The starting design was a 65-residue minibinder modelled against a 3'-5' exonuclease from Eubacteriales, possibly a single domain of that enzyme.

Target sequence: MKRVYIDFEMNMPNSKSKRAVFNSDIIAIGAVVYDEKTKNIDKFKSLIRPVSNEELYPHIQELTHISSEELKSAPSYEEVMRKFKKWLGIFSDIKGIYTFGNLDLTCFNNTDMRSAKKNNHPRFVNNIRDLFVDIKEKYINCGMRCMNYISLKNLLEFVNLEFSGDAHDQLNDA

Starting binder sequence: MSKEEEFMEFLNKLMELIAKLKKGELTPEERKELIRLMDRLGEIVDMIEKLMRENGIIDEEEEES

The predicted pose of the binder on its target:
């Protein structure tokens, strides 16, 4: 069983506008695949030429250490996604593709949509969407949705503990 | 420390080690720790999915957009 952990770098404006933030271009991808049986780790990374705007915000350049010159010479979103898809295809038994925050998936989907429209290519997100898991969001959703079953205070302990049935008395396996 | 804080600290440590791996800066000891954390995260994710399934919860991220 293999799990892929992925993060993106986004050319995110310094703005409180959700629309502006959610529409940020992705400008880099970093992914690792972990084989739970063999303990082998493999990685993929690439810069991505911005789909909508080649202008790199100064605060993003400072934060990521990516230069505008590097981005200008980076492969296109389509080229990177074809390479990423090929890299993923090396591995059998991928259970999930995990991110560590909800902006990554939102910005990825939005960038994919814009690139597909502009360059008339298939949506890359559609082929792997069912594997995507935002770990932070899933943890929070489990808490909110299991509220009727156990109290919110005990949910976090519940998630970190082994269960053999109902979550009675927090199943405090500690 | 709350369990939420513990989970976020766990994720932050994992992300730190993944960043070192991508840079080629991971020591053998840090590699062992990364593997331990990734194994633990897999257990946590599997437990979360099991609990959601047992309570009839459908993950909205898996639905048609």
């Amino acid at each position: 069983m293999k799990r892929v952990y992925i993060d993106f770098e986004m050319n995110m404006p310094n703005s409180k506008s959700k629309r502006a933030v959610f529409n940020s271009d992705i400008i880099a991808i970093g992914a690792v695949v972990y084989d739970e049986k063999t303990k082998n780790i493999d990685k993929f990374k690439s810069l991505i030429r911005p789909v909508s705007n080649e202008e790199l915000y100064p605060h993003i350049q400072e934060l990521t250490h990516i230069s505008s010159e590097e981005l200008k010479s980076a492969p296109s979103y389509e080229e990177v996604m074809r390479k990423f898809k090929k890299w993923l295809g090396i591995f059998s038994d991928i259970k999930g593709i995990y991110t560590f925050g909800n902006l990554d998936l939102t910005c990825f989907n939005n960038t994919d949509m814009r690139s597909a429209k502009k360059n008339n290519h298939p949506r890359f997100v559609n082929n792997i969407r069912d594997l995507f898991v935002d770990i932070k969001e899933k943890y929070i959703n489990c808490g909110m949705r299991c509220m009727n079953y156990i109290s919110l205070k005990n949910l976090l302990e519940f998630v970190n503990l082994e269960f053999s049935g109902d979550a009675h008395d927090q199943l405090n396996d500690a | 420390m709350s369990k939420e804080e513990e989970f976020m600290e766990f994720l932050n440590k994992l992300m730190e080690l993944i960043a070192k791996l991508k840079k080629g800066e991971l020591t053998p000891e840090e590699r062992k720790e990364l593997i331990r954390l990734m194994d633990r995260l897999g257990e946590i994710v599997d437990m979360i999915e099991k609990l959601m399934r047992e309570n009839g919860i459908i993950d909205e991220e898996e639905e048609e957009s």

The binder lay on the target with two helices and a trailing loop. Its first helix covered target F100 and reached the strand residues Y5, G30 and V32. The second crossed target Y5, Y34, I41 and Y98, with binder D39 forming a salt bridge to target K39, and binder D46 to target R3 and K95. The loop touched target R145.

All structures and outcomes here came from computation, and no affinity was measured. Each design added one substitution to the best binder so far, termed the template.

## Design 1: L11F

The binder with L11F was predicted to bind more weakly than the template. In the first helix, leucine had touched target F100, I135 and K136, whereas phenylalanine kept only F100. The pose shifted, and binder M8 lost target K136 while binder V45 gained target I135. The rigid ring probably fitted this space less well.

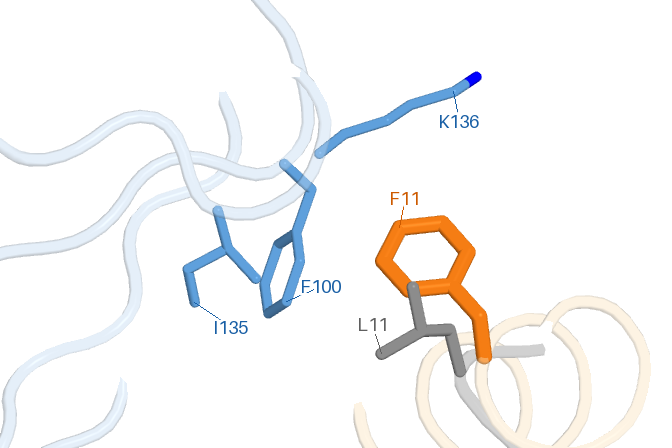
L11F is shown with target F100, I135 and K136, with the old side chain gray, the new one orange and target residues blue. Only one of the repeated predictions is pictured each time, with dashes for its possible hydrogen bonds; the description keeps to bonds found in a majority of the models.

## Design 2: L21A

For L21A, predicted affinity was lower than the template's. This first-helix leucine had rested on target V32, with a backbone hydrogen bond to target K43. Alanine only grazed K43, the pose moved, and binder K22 lost its backbone bond to target K45. New contacts elsewhere did not compensate, suggesting that a methyl group was too small to seat this end of the helix.

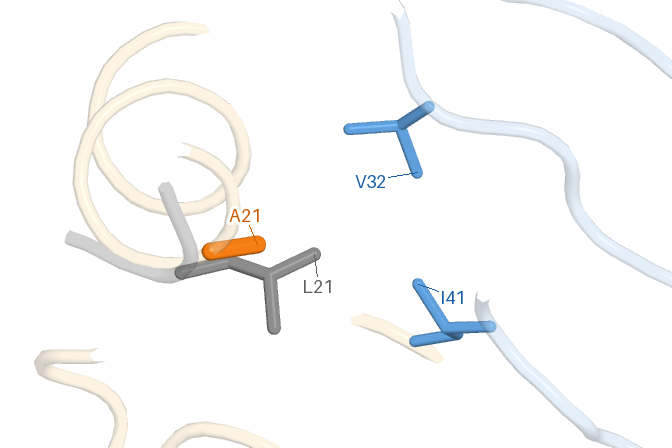
L21A is shown with target V32 and I41.

## Design 3: I18W

I18W compromised predicted binding. Isoleucine in the first helix had spanned target Y5 and F100; tryptophan kept Y5 but exchanged F100 for V32. In the altered pose, binder M8 lost target K136 and binder L11 lost target I135, so the bulky indole may have displaced the helix.

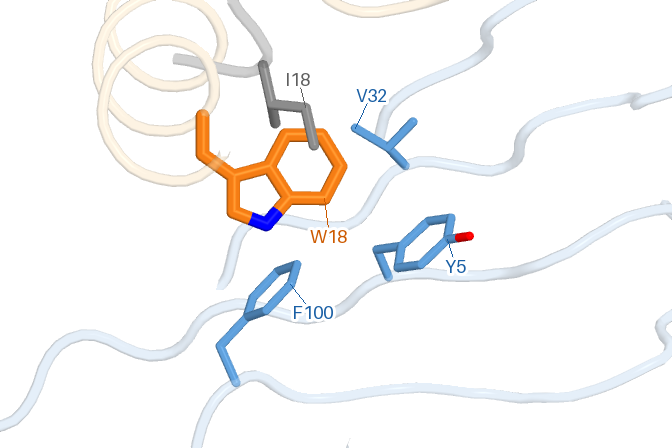
I18W is shown with target Y5, V32 and F100.

## Design 4: L34Y

The binder carrying L34Y was a far weaker predicted binder than the template. The second-helix leucine had lain against target I41, but with tyrosine the complex could not be placed reliably. A larger ring with a polar hydroxyl may not have fitted, although no dependable contacts were available to confirm this.

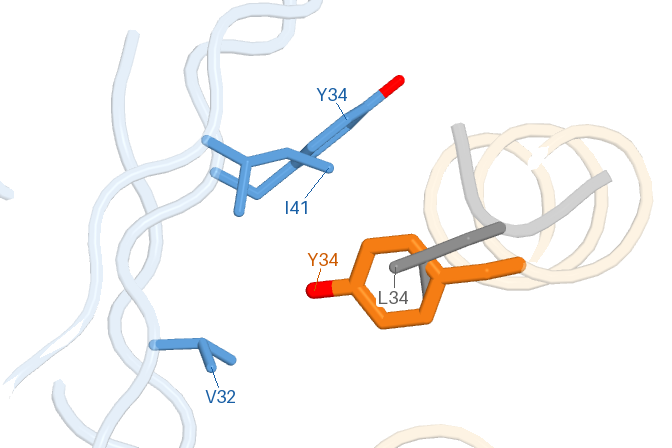
L34Y is shown with target V32, Y34 and I41.

## Design 5: I57W

Variant I57W had lower predicted affinity than the template. In the trailing loop, tryptophan retained isoleucine's contact with target R145 and added C142. The pose shifted, bringing binder E6 and I44 against target F163. These added contacts did not explain the decline.

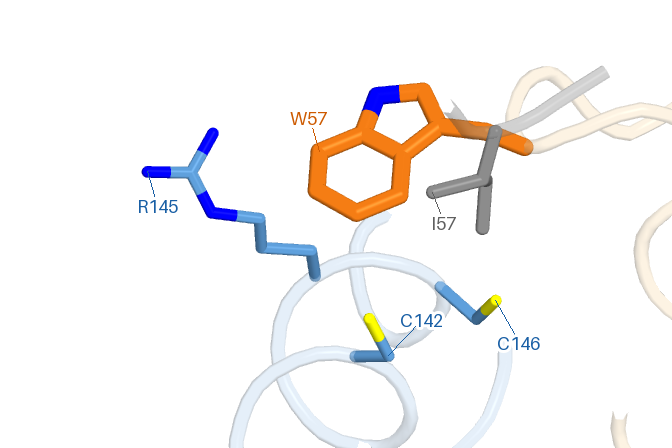
I57W is shown with target C142, R145 and C146.

## Design 6: M47A

M47A left predicted binding essentially unaltered. Alanine gave up the contact that this second-helix methionine had made with target F158. As the pose adjusted, binder R40 and I44 met target F163 and binder L51 met target L155, possibly offsetting the loss.

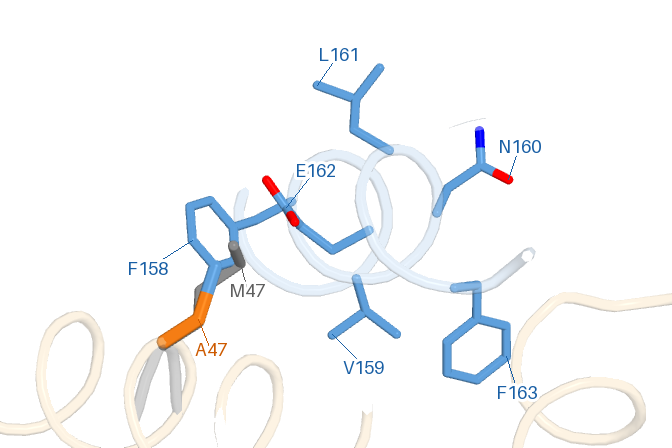
M47A is shown with target F158, V159, N160, L161, E162 and F163.

## Design 7: L41M

The binder with L41M was predicted to be comparable to the template. Methionine in the second helix touched target Y5 and I135 as leucine had, consistent with their similar size and nonpolar character. Contacts with target F163 and L155 appeared elsewhere, while binder M52 lost target K138.

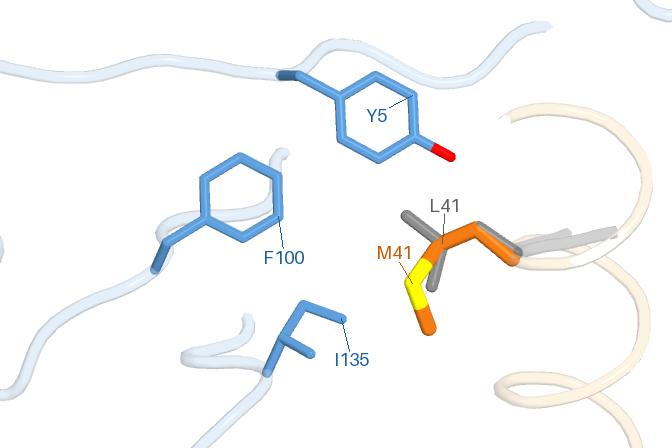
L41M is shown with target Y5, F100 and I135.

## Design 8: K3H

For K3H, computed affinity was similar to the template's. Both side chains, at the start of the first helix, leaned on target L156, so this contact did not appear to require lysine's charge. A new backbone hydrogen bond from binder G42 to target R3 brought no evident benefit.

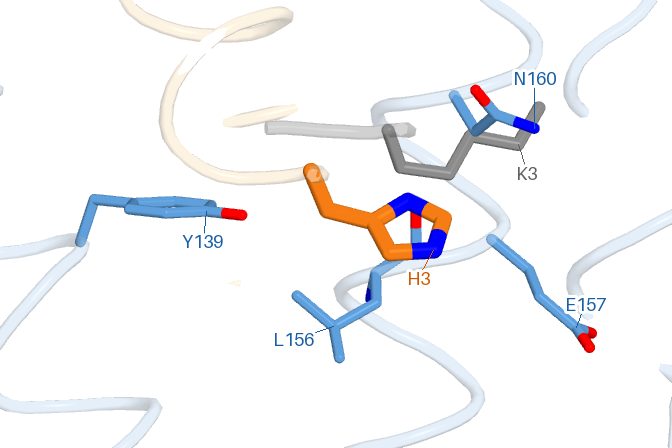
K3H is shown with target Y139, L156, E157 and N160.

## Design 9: K50E

K50E impaired predicted binding. Neither residue at this second-helix position touched the target consistently. Binder L34 lost target I41 and binder M52 lost target K138, although contacts with target K39 and R3 were gained. The charge reversal may have acted indirectly, but the cause remained unclear.

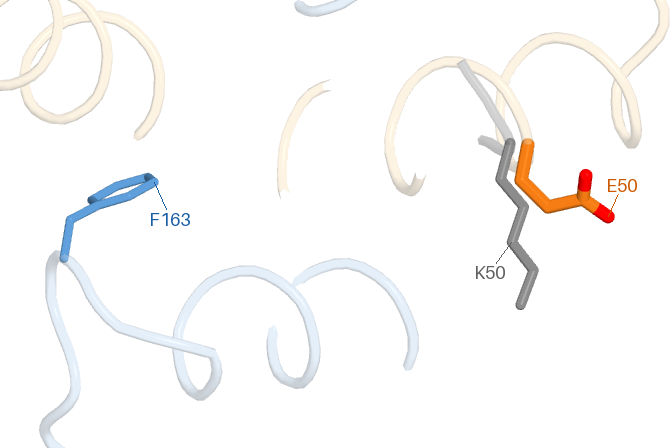
K50E is shown with target F163.

## Design 10: K22I

The binder with K22I was predicted to bind more strongly than the template. Near the end of the first helix, lysine had formed a salt bridge with target D7, touched G30, and made hydrogen bonds involving G30 and K45. Isoleucine replaced these polar interactions with nonpolar contact across target G30, V32 and K45. Binder F10 also gained target F163, and binder L51 target L155.

A branched hydrocarbon probably suited this strand surface better than a charged group, which is costly to remove from water. This design became the template.

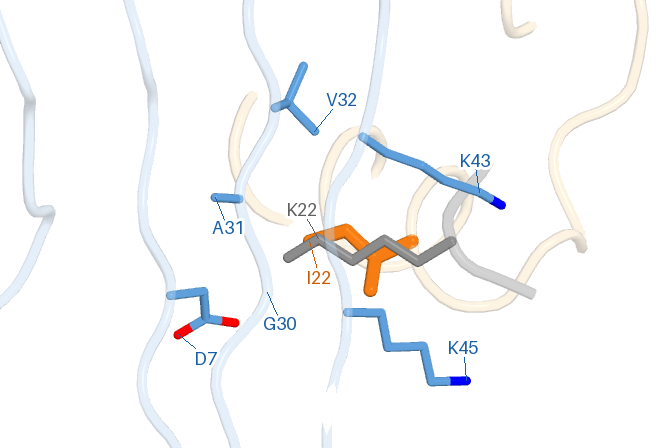
K22I is shown with target D7, G30, A31, V32, K43 and K45.

## Design 11: V45I

Variant V45I had higher predicted affinity than the K22I template. There, the second-helix valine had touched target Y139 instead of its original partner, Y98. Isoleucine reached both tyrosines, and binder L21 gained target I41. The extra carbon probably filled space between the aromatic rings. V45I was carried forward with K22I.

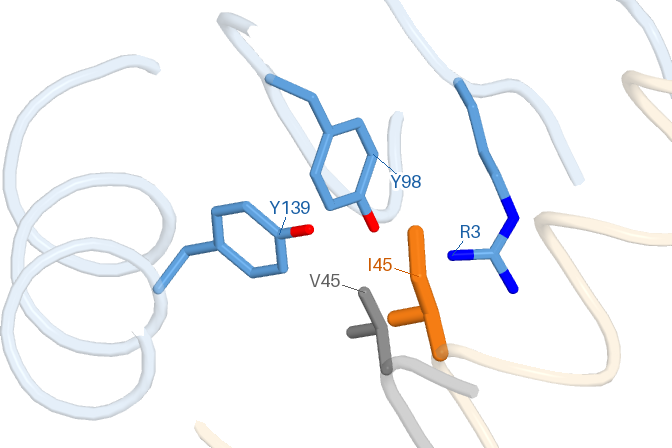
V45I is shown with target R3, Y98 and Y139.

## Design 12: E9K

Predicted binding was essentially unchanged by E9K. Neither glutamate nor lysine at this first-helix position made a lasting target contact, which probably explained why reversing the charge was tolerated.

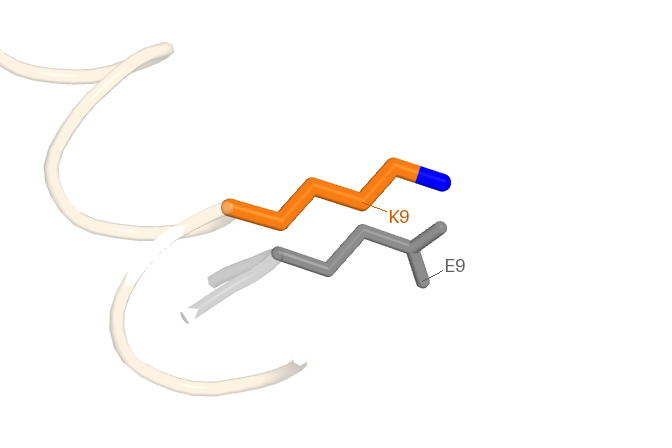
E9K is shown, with no target residue close enough to draw.

## Design 13: E60M

The E60M binder was expected to bind about as well as the template. The loop glutamate's initial salt bridge to target R145 was already absent in the template, and methionine found no regular partner. Binder M47 gained target L155 without evident benefit.

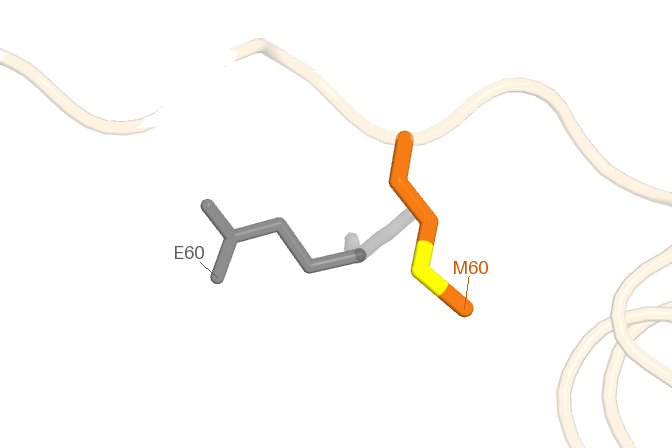
E60M is shown with the old binder superimposed on the new pose and no target residue close enough to draw.

## Design 14: L21F

For L21F, predicted affinity was close to the template's. Phenylalanine preserved leucine's contacts with target V32 and I41 and the backbone bond to K43, and also lay against D42 and K43. Binder L34 regained target I41. Taken with L21A, this suggested that the position needed a sizeable nonpolar group, with little return beyond leucine.

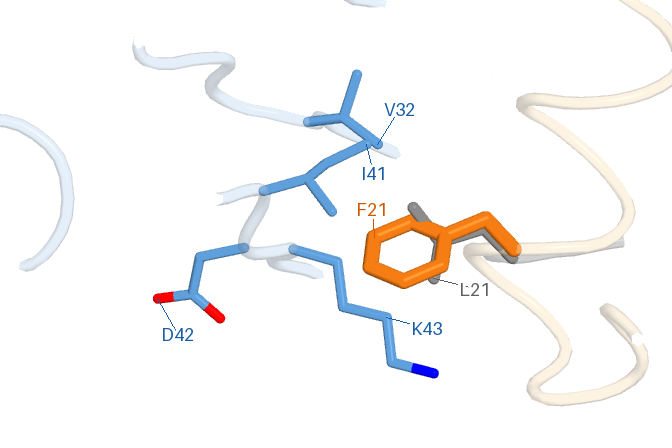
L21F is shown with target V32, I41, D42 and K43.

## Design 15: M15R

M15R left predicted affinity at about the template's level. Arginine kept this first-helix position against target F100 and added a salt bridge to target D7. The cost of partly burying a charge may have cancelled the gain.

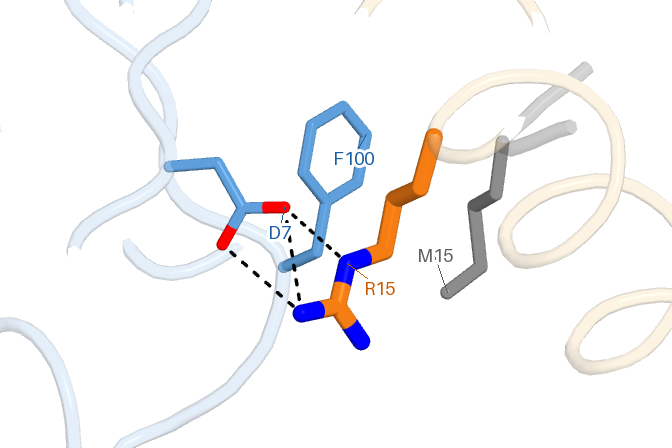
M15R is shown with target D7 and F100.

## Design 16: S65N

The binder with S65N was comparable to the template in predicted strength. Neither polar residue at the chain's end engaged the target persistently. The pose shifted, with binder K3 meeting target L152 and binder M47 meeting target L155, to no clear effect.

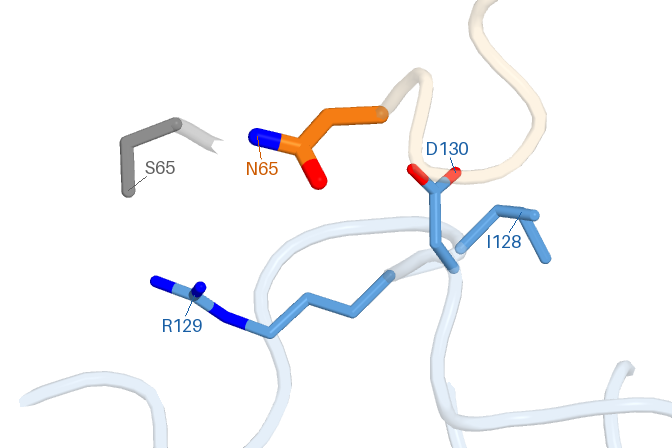
S65N is shown with target I128, R129 and D130, with the old binder superimposed on the new pose.

## Design 17: R36K

Variant R36K had modelled affinity similar to the template's. The substitution conserved positive charge at a second-helix position where neither side chain held a target contact.

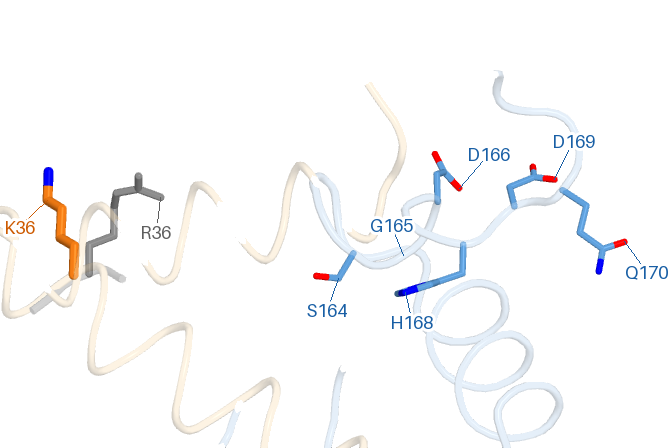
R36K is shown with target S164, G165, D166, H168, D169 and Q170.

## Design 18: K32I

K32I made little difference to predicted binding. Like lysine, isoleucine at this second-helix position had no stable target partner, so its nonpolar surface apparently went unused. Binder L21 lost target I41 without an evident penalty.

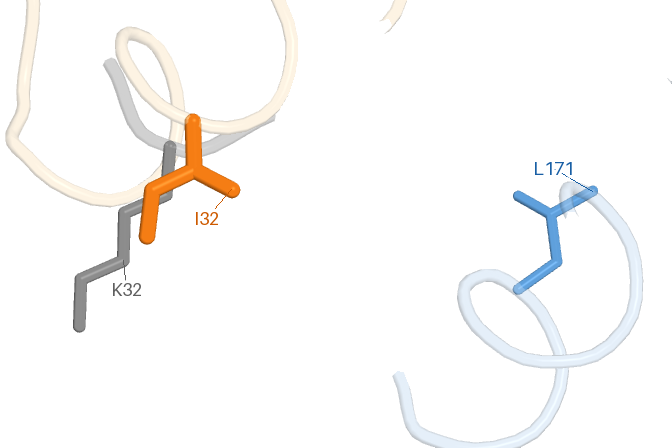
K32I is shown with target L171.

## Final design and target preferences

The best design combined K22I and V45I. Its interface was modelled with confidence, and it was predicted to bind better than the starting design.

Final binder sequence: MSKEEEFMEFLNKLMELIAKLIKGELTPEERKELIRLMDRLGEIIDMIEKLMRENGIIDEEEEES

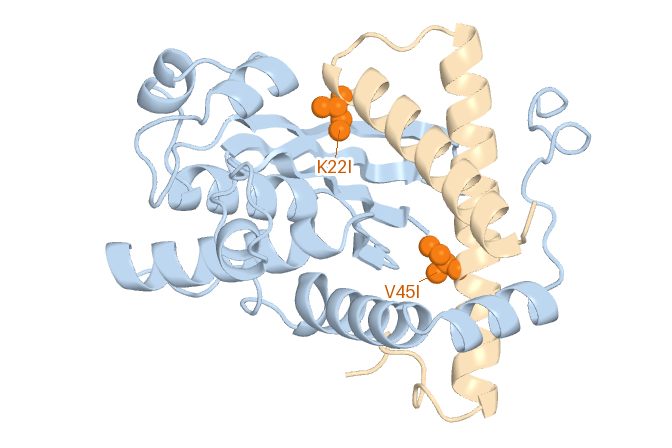
The final complex is shown with the target pale blue, the binder pale orange and the side chains that differ from the start as orange spheres.

The predictions favored medium-sized aliphatic side chains at the interface: binder I22 on target G30, V32 and K45, I45 against target Y98 and Y139, L11 on target F100, and I18 across target Y5, V32 and F100. Binder position 21 accepted leucine or phenylalanine against target V32 and I41, and position 41 accepted leucine or methionine against target Y5. Binder M38 and the salt bridges from D39 to target K39 and from D46 to target R3 and K95 persisted, but were never tested by substitution.

The predictions disfavored the aromatic replacements at binder positions 11, 18, 57 and especially 34, as well as alanine at 21 and glutamate at 50. Other substitutions away from the contact surface were neutral, as was an added salt bridge to target D7. Overall, the models favored well-fitted nonpolar contact over extra bulk or charge.